# Reading mutations at a nanobody interface with a carrier domain

The surface at issue on the target, a carrier domain-containing protein from Actinomycetes, was a stretch of helices and connecting loops. It mixed oily leucines and valines with small polar residues and many acidic ones. The binder was a 124-residue nanobody.

Target sequence: MSSDVTHTPVGAVTGGIAGEVTLADVLDVVGTILGIEDRVGTFDAATPLFGTLPELDSLAVLELLTALEDRFGITVEDDEVTGGLLETAGTLHEFVRARTR

Starting nanobody: EVQLVESGGGLVKPGGSLRLSCAASGFTISDYNMAWFRQAPGKEREFVSAITRVGLTFYADSVKGRFTISRDNAKNSLYLQMNSLRAEDTAVYYCAAHSKSTVRFIFSLAYDYWGQGTLVTVSS

A model of the two together, with the target as the first chain:
Amino acid sequence: MSSDVTHTPVGAVTGGIAGEVTLADVLDVVGTILGIEDRVGTFDAATPLFGTLPELDSLAVLELLTALEDRFGITVEDDEVTGGLLETAGTLHEFVRARTR
Amino acid sequence: EVQLVESGGGLVKPGGSLRLSCAASGFTISDYNMAWFRQAPGKEREFVSAITRVGLTFYADSVKGRFTISRDNAKNSLYLQMNSLRAEDTAVYYCAAHSKSTVRFIFSLAYDYWGQGTLVTVSS
Repeated sequence: MSSDVTHTPVGAVTGGIAGEVTLADVLDVVGTILGIEDRVGTFDAATPLFGTLPELDSLAVLELLTALEDRFGITVEDDEVTGGLLETAGTLHEFVRARTR
Repeated sequence: EVQLVESGGGLVKPGGSLRLSCAASGFTISDYNMAWFRQAPGKEREFVSAITRVGLTFYADSVKGRFTISRDNAKNSLYLQMNSLRAEDTAVYYCAAHSKSTVRFIFSLAYDYWGQGTLVTVSS
């Protein structure tokens, strides 16, 4: 088994399968990039993102995706940036999770 | 061989409009991510707008709703329609291109090719 990637804890760091990116891991990046760390703890998979969060404008989308690339070691191609990717916290989480492992 | 040549800059009153053009040669613009940047006197060059190889568009918050990026593949040209111009839009506007496909390069200054710029002055 590869070792777990150590992150700053949000709740139980070892709560998932080792190396599996959790919703909380993704939301930590969202909170940091958008400056809403105090609010992301209330988000769940159904929480709407793009079009609902005023902090998430088009430039913030690019900044967020770049931060996710750096944090999770994934590559986001420009043609993958579609309307559904950032629809909810859950769709963003699944996008990141699908590219890590 | 590779050139980007901007045109269409000039003096315009606040609330006015300008259309910038960027003629590309030496490569096919539809294979590239294209962007506009601007540099106001005494300031750092900043991202304005981009259009990706597949036609997705992005805008800096300061120009969103007022500026529209487009391209004409047949003329191998990039455009920036600028409406509702304000004094703070005064800058030299640069056309840029890169072939990299990852999102991190869209708003960075790491573009492969740059034009010489066209001056836009918004003043009473």

Numbering runs sequentially along each chain and follows no antibody scheme. No experiment stood behind these structures or binding outcomes; all were predictions. Each trial mutated the current lead, the best design up to that point.

## Trial 1: Positions 58 and 103

The binder took F to L at position 58, in CDR2, and V to S at position 103, in CDR3. The starting design could not be placed reliably on the target, so none of its residues had known contacts. After these mutations, the binder showed a predicted loss in affinity. Its placement remained uncertain. Both changes removed nonpolar surface, but their effects could not be separated.

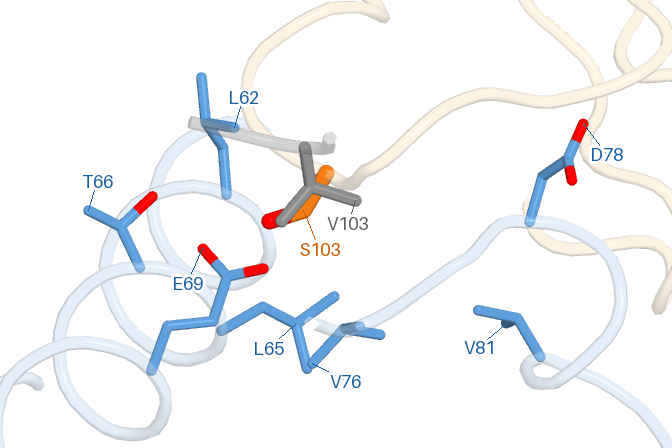
V to S at position 103, with the old side chain gray, the new one orange and target residues, including L65, E69 and V76, blue. Dashes in these pictures mark polar contacts in a single prediction; the text follows the consensus of the predictions, so the two can differ.

## Trial 2: Positions 33 and 104

This trial combined N to E at position 33, in CDR1, with R to N at position 104, in CDR3. When they were applied, modelled binding weakened, and no clear pose emerged. Together they made the binder more negative, which may have suited the acidic target poorly.

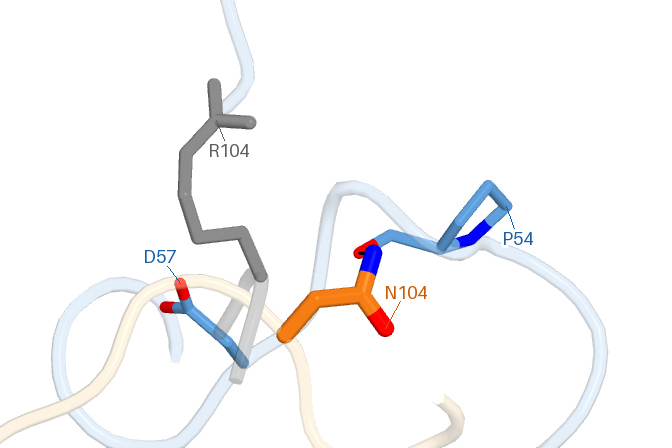
R to N at position 104 with target P54 and D57, the old binder laid onto the new pose.

## Trial 3: Positions 58 and 106

The mutations were F to G at position 58 and, in CDR3, I to Y at position 106. Against the current lead, this variant lost on predicted affinity. Glycine removed a ring and loosened the backbone, while tyrosine added bulk. With no dependable contacts, the cause stayed open.

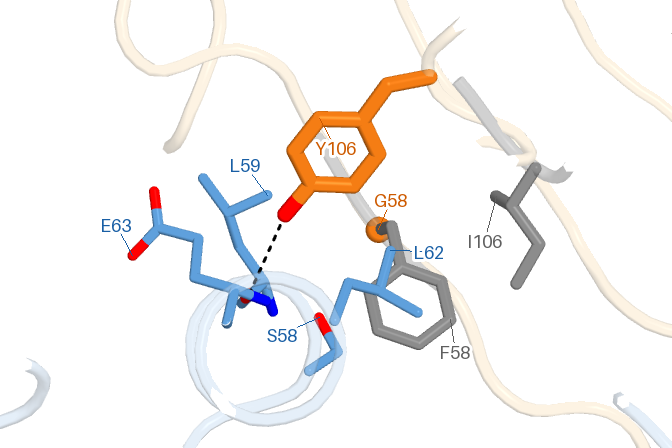
I to Y at position 106 and F to G at position 58 with target S58, L59, L62 and E63, the old binder laid onto the new pose.

## Trial 4: Position 107

Next came F to W at position 107, in CDR3. Relative to the current lead, computed affinity was lowered. The larger ring may have been harder to accommodate, though the pose was too uncertain to show this.

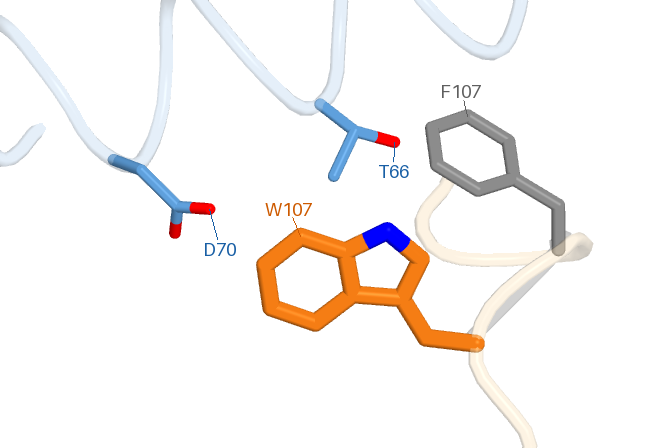
F to W at position 107 with target T66 and D70, the old binder laid onto the new pose.

## Trial 5: Positions 52 and 107

T to D at position 52, in CDR2, accompanied F to M at position 107. After both mutations, the binder was expected to lose affinity. Its contacts were unresolved. Either an extra negative charge facing an acidic protein or a flexible chain in place of a flat ring could have contributed.

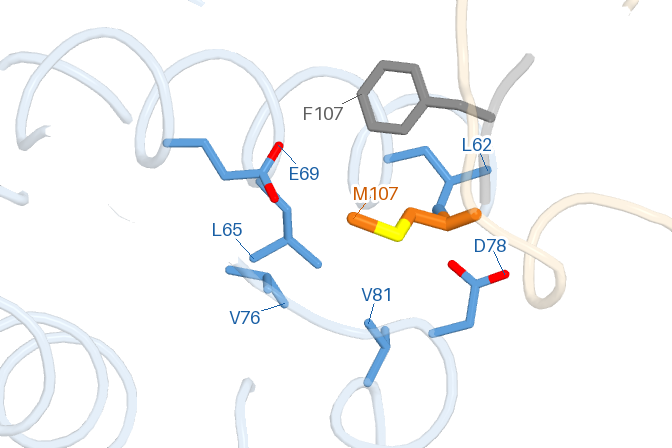
F to M at position 107 with target residues including L62, L65 and V76, the old binder laid onto the new pose.

## Trial 6: Positions 102 and 107

CDR3 received T to W at position 102 and F to L at position 107. When these were applied, binding was predicted to weaken. A small polar residue had become very bulky and another position had lost its ring, but no trustworthy pose showed which mattered.

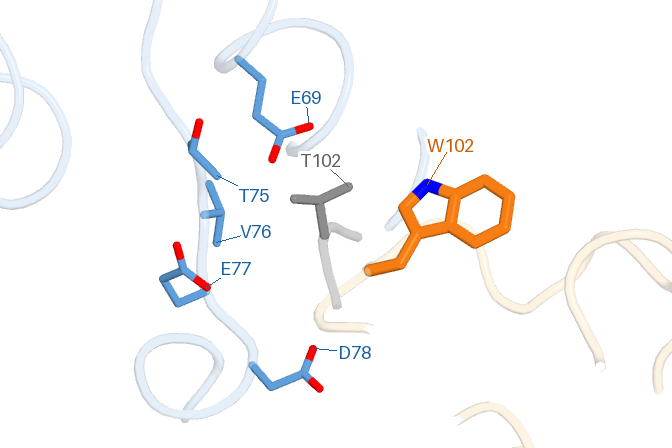
T to W at position 102 with target E69, T75, V76, E77 and D78.

## Trial 7: Position 104

R to N at position 104 was now tried alone. Against the current lead, the variant lost on computed affinity. Although its placement was unsettled, this isolated a cost of replacing R104, plausibly the loss of a positive charge attracted to the target's acids.

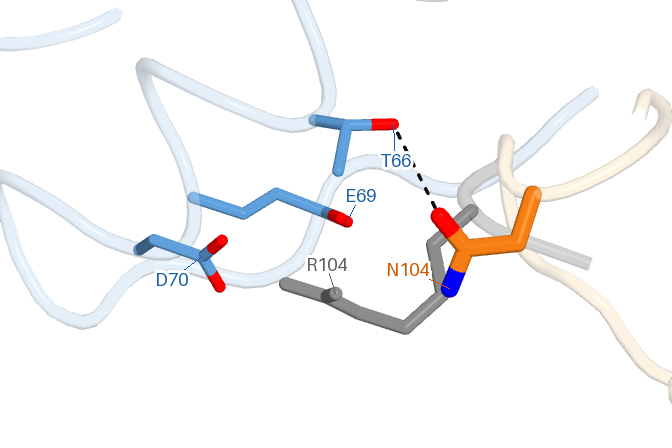
R to N at position 104 with target T66, E69 and D70.

## Trial 8: Position 107

F to Y at position 107 added a hydroxyl to a ring whose partners were still unknown. Relative to the current lead, predicted affinity was neither clearly raised nor lowered, and the mutation was not kept. Y107 rested against target T66. Tyrosine may have been tolerated because it preserved the single six-membered ring, unlike tryptophan, methionine or leucine.

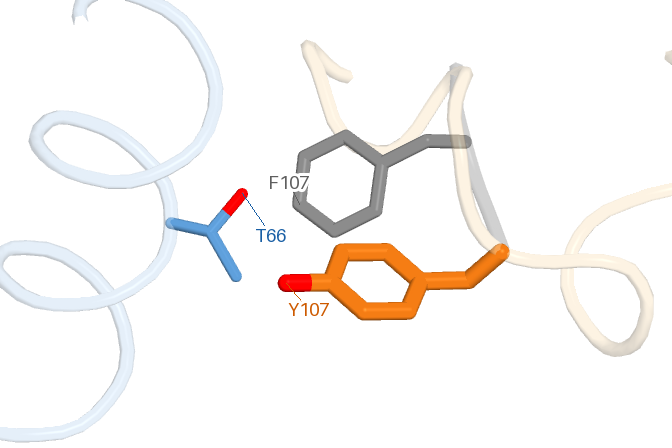
F to Y at position 107 with target T66, the old binder laid onto the new pose.

## Trial 9: Position 104

R to S at position 104 exchanged a long, charged side chain for a short, neutral one. After this mutation, the binder showed a modelled loss in affinity. No contacts could be assigned, but serine and asparagine together suggested that polarity could not substitute for arginine's charge or reach.

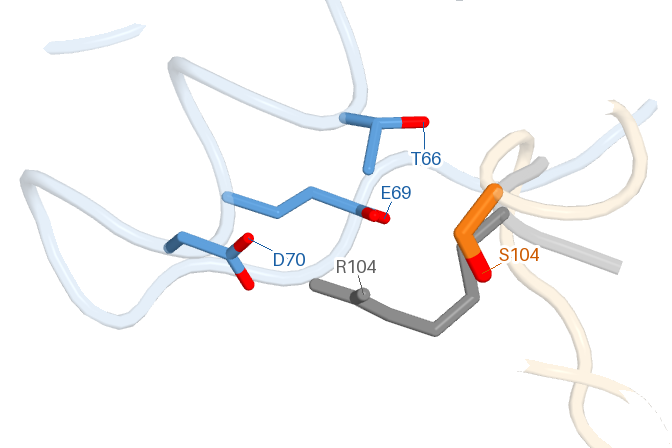
R to S at position 104 with target T66, E69 and D70.

## Trial 10: Positions 33 and 103

N to S at position 33 was paired with V to P at position 103. When both were applied, computed binding weakened, and the starting design remained the current lead. Proline restricts the backbone and lacks an amide hydrogen, so it might have disturbed CDR3. The pose was unclear, however, and the shorter side chain at 33 could also have mattered.

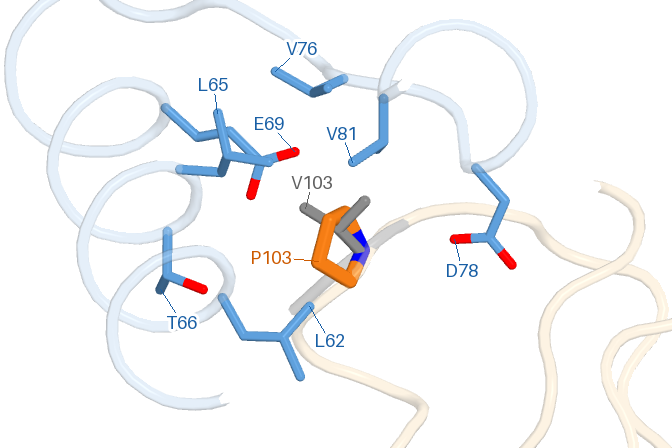
V to P at position 103 with target residues including L65, E69 and V76.

## Trial 11: Position 102

T to S at position 102 removed a methyl group from a CDR3 residue with no established partner. Against the current lead, the variant won on predicted affinity and took its place. The binder now had a credible pose, with S102 hydrogen-bonded to target E69. Losing the methyl may have let the hydroxyl approach that carboxylate more easily.

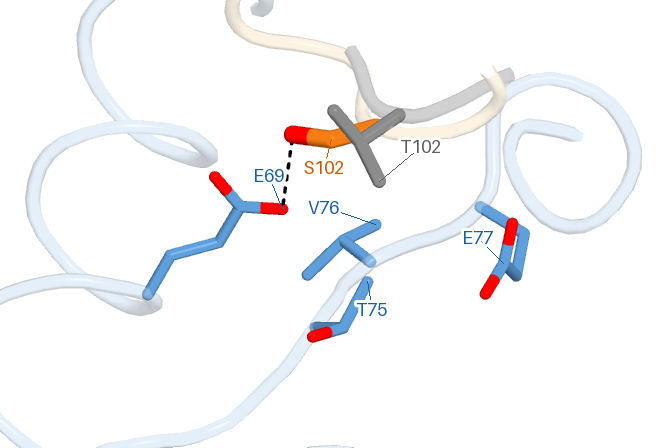
T to S at position 102 with target E69, T75, V76 and E77.

## Trial 12: Position 101

Next came S to R at position 101, in CDR3. The serine had made a hydrogen bond to target E77 and a backbone-to-backbone one with D78. Relative to the current lead, modelled affinity was raised, and the mutation was carried forward. R101 kept the backbone bond, lay against E77 and formed salt bridges with E77, D78 and D79. Its long, positive side chain probably complemented this acidic run better than a lone hydroxyl.

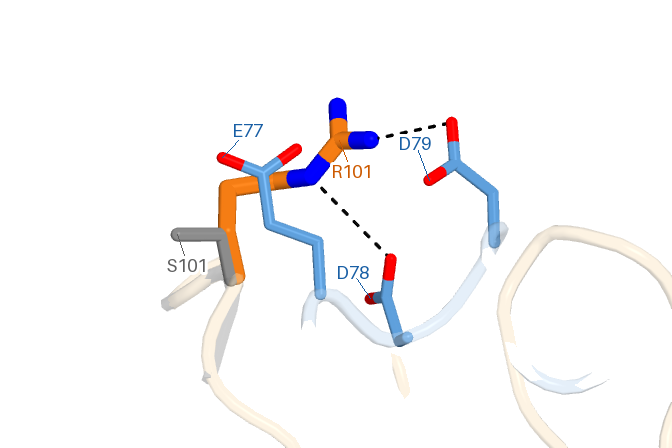
S to R at position 101 with target E77, D78 and D79.

## Trial 13: Position 102

S to A at position 102 replaced the serine that hydrogen-bonded to target E69. After this mutation, the binder showed a large predicted loss in affinity. A102 only grazed target E69, T75, V76 and E77, and a new backbone hydrogen bond from binder R104 to E69 did not compensate. Serine's value therefore seemed to depend on its hydroxyl as well as its small size.

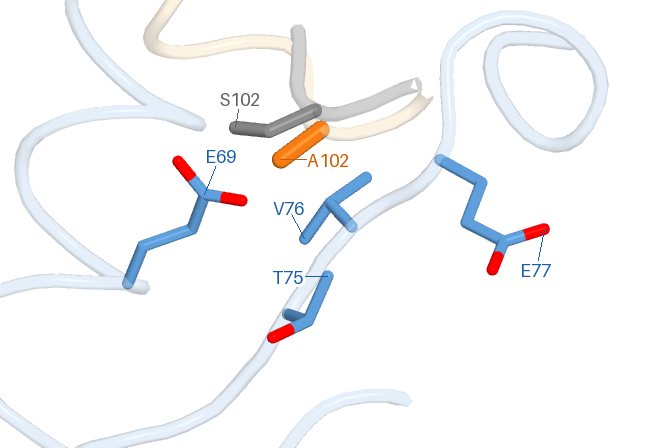
S to A at position 102 with target E69, T75, V76 and E77.

## Trial 14: Position 58

F to K at position 58 replaced a CDR2 ring that sat against target S58 and L62. When it was applied, binding was predicted to weaken sharply, and the binder could no longer be placed reliably. Despite the target's overall acidity, this uncharged patch probably offered lysine little in return for being shielded from water.

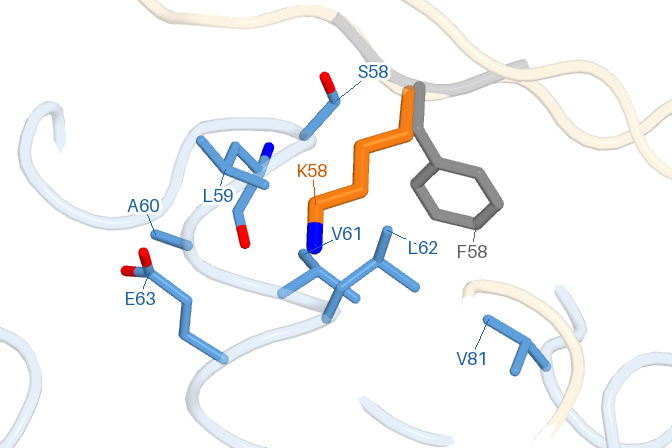
F to K at position 58 with target residues including S58, L59 and L62, the variant laid onto the earlier design's pose.

## Trial 15: Position 58

F to R at position 58 altered the same contact with target S58 and L62. Against the current lead, this variant lost heavily on computed affinity, and its pose became uncertain. Arginine's flat but charged tip apparently could not stand in for a nonpolar ring.

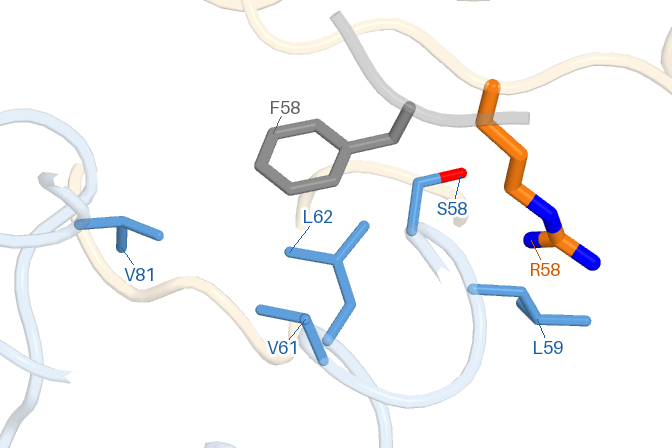
F to R at position 58 with target S58, L59, V61, L62 and V81.

## Trial 16: Position 103

The mutation was V to M at position 103. The valine had nestled against target L65 and V76, with a hydrogen bond joining its backbone to that of V76. Relative to the current lead, predicted affinity was greatly lowered, and no dependable pose remained. Methionine is also nonpolar, so shape was the likelier problem: a longer chain may have pushed the paired backbones apart.

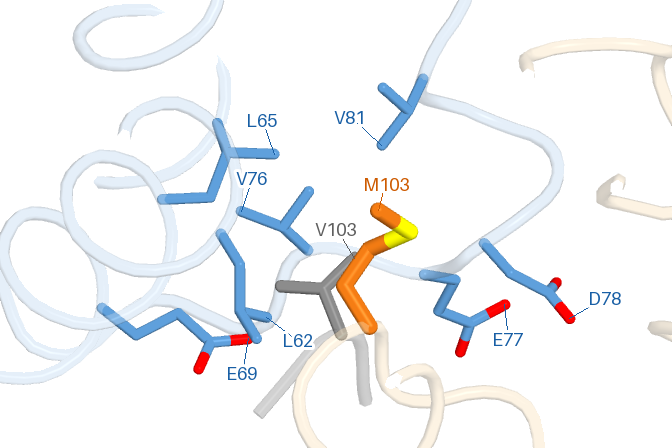
V to M at position 103 with target residues including L62, L65 and V76.

## Trial 17: Positions 52 and 98

T to I at position 52, in CDR2, came with H to T at position 98, in CDR3. Neither old residue touched the target consistently. After these mutations, the binder showed a predicted gain in affinity and became the current lead. I52 leaned on target D78, while T98 had no lasting contact. Added packing at 52 or an indirect effect of 98 on loop shape could have helped, but neither was tested alone.

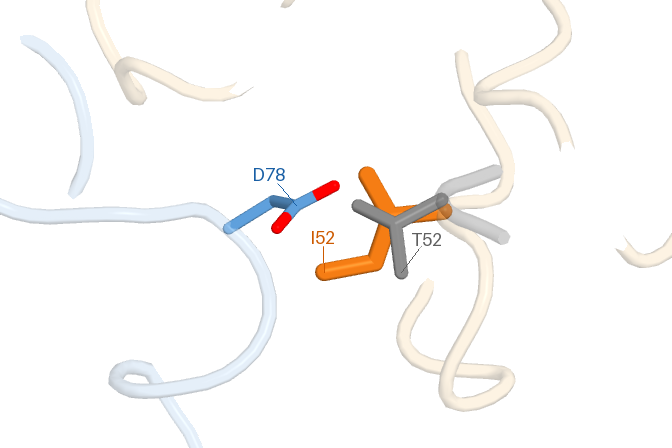
T to I at position 52 with target D78.

## The resulting design

The best design overall carried T to I at position 52, H to T at position 98, S to R at position 101 and T to S at position 102. It was predicted to bind far better than the start, with moderate confidence in its modelled interface.

Final nanobody: EVQLVESGGGLVKPGGSLRLSCAASGFTISDYNMAWFRQAPGKEREFVSAIIRVGLTFYADSVKGRFTISRDNAKNSLYLQMNSLRAEDTAVYYCAATSKRSVRFIFSLAYDYWGQGTLVTVSS

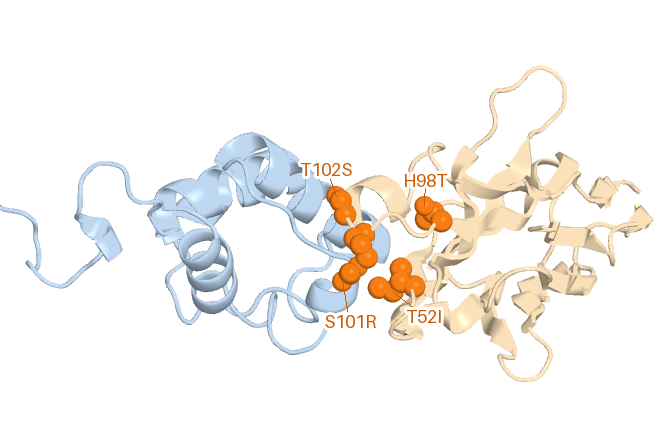
The whole final complex, with the target pale blue, the binder pale orange and side chains that differ from the start as orange spheres.

## What this target wanted from a binder

The predictions favored positive charge where it faced the target's acids. Binder R101 engaged target E77, D78 and D79, while R104 formed salt bridges with target E69 and D70. Binder R53 and K64, never mutated, paired with target D78 and D57, respectively.

Between the CDR3 arginines, they favored a precise fit: a small hydroxyl-bearing serine at 102 for target E69, and a compact valine at 103 for target L65 and V76. Backbone hydrogen bonds at binder positions 101 and 103 tied this segment to the target.

Around the target's leucines, they favored single aromatic rings: F58 against target S58 and L62, and F107 against target L59, L62 and E63. Tyrosine was tolerated at 107 in the starting design. Binder F47, L56 and I106 added nonpolar contacts, and I52 and T98 were supported only as a pair.

The predictions argued against positive charge at binder position 58, alanine at 102, a longer chain at 103, short neutral residues at 104 and tryptophan at 107. Even on so acidic a target, the favored side chain depended on the small patch it faced.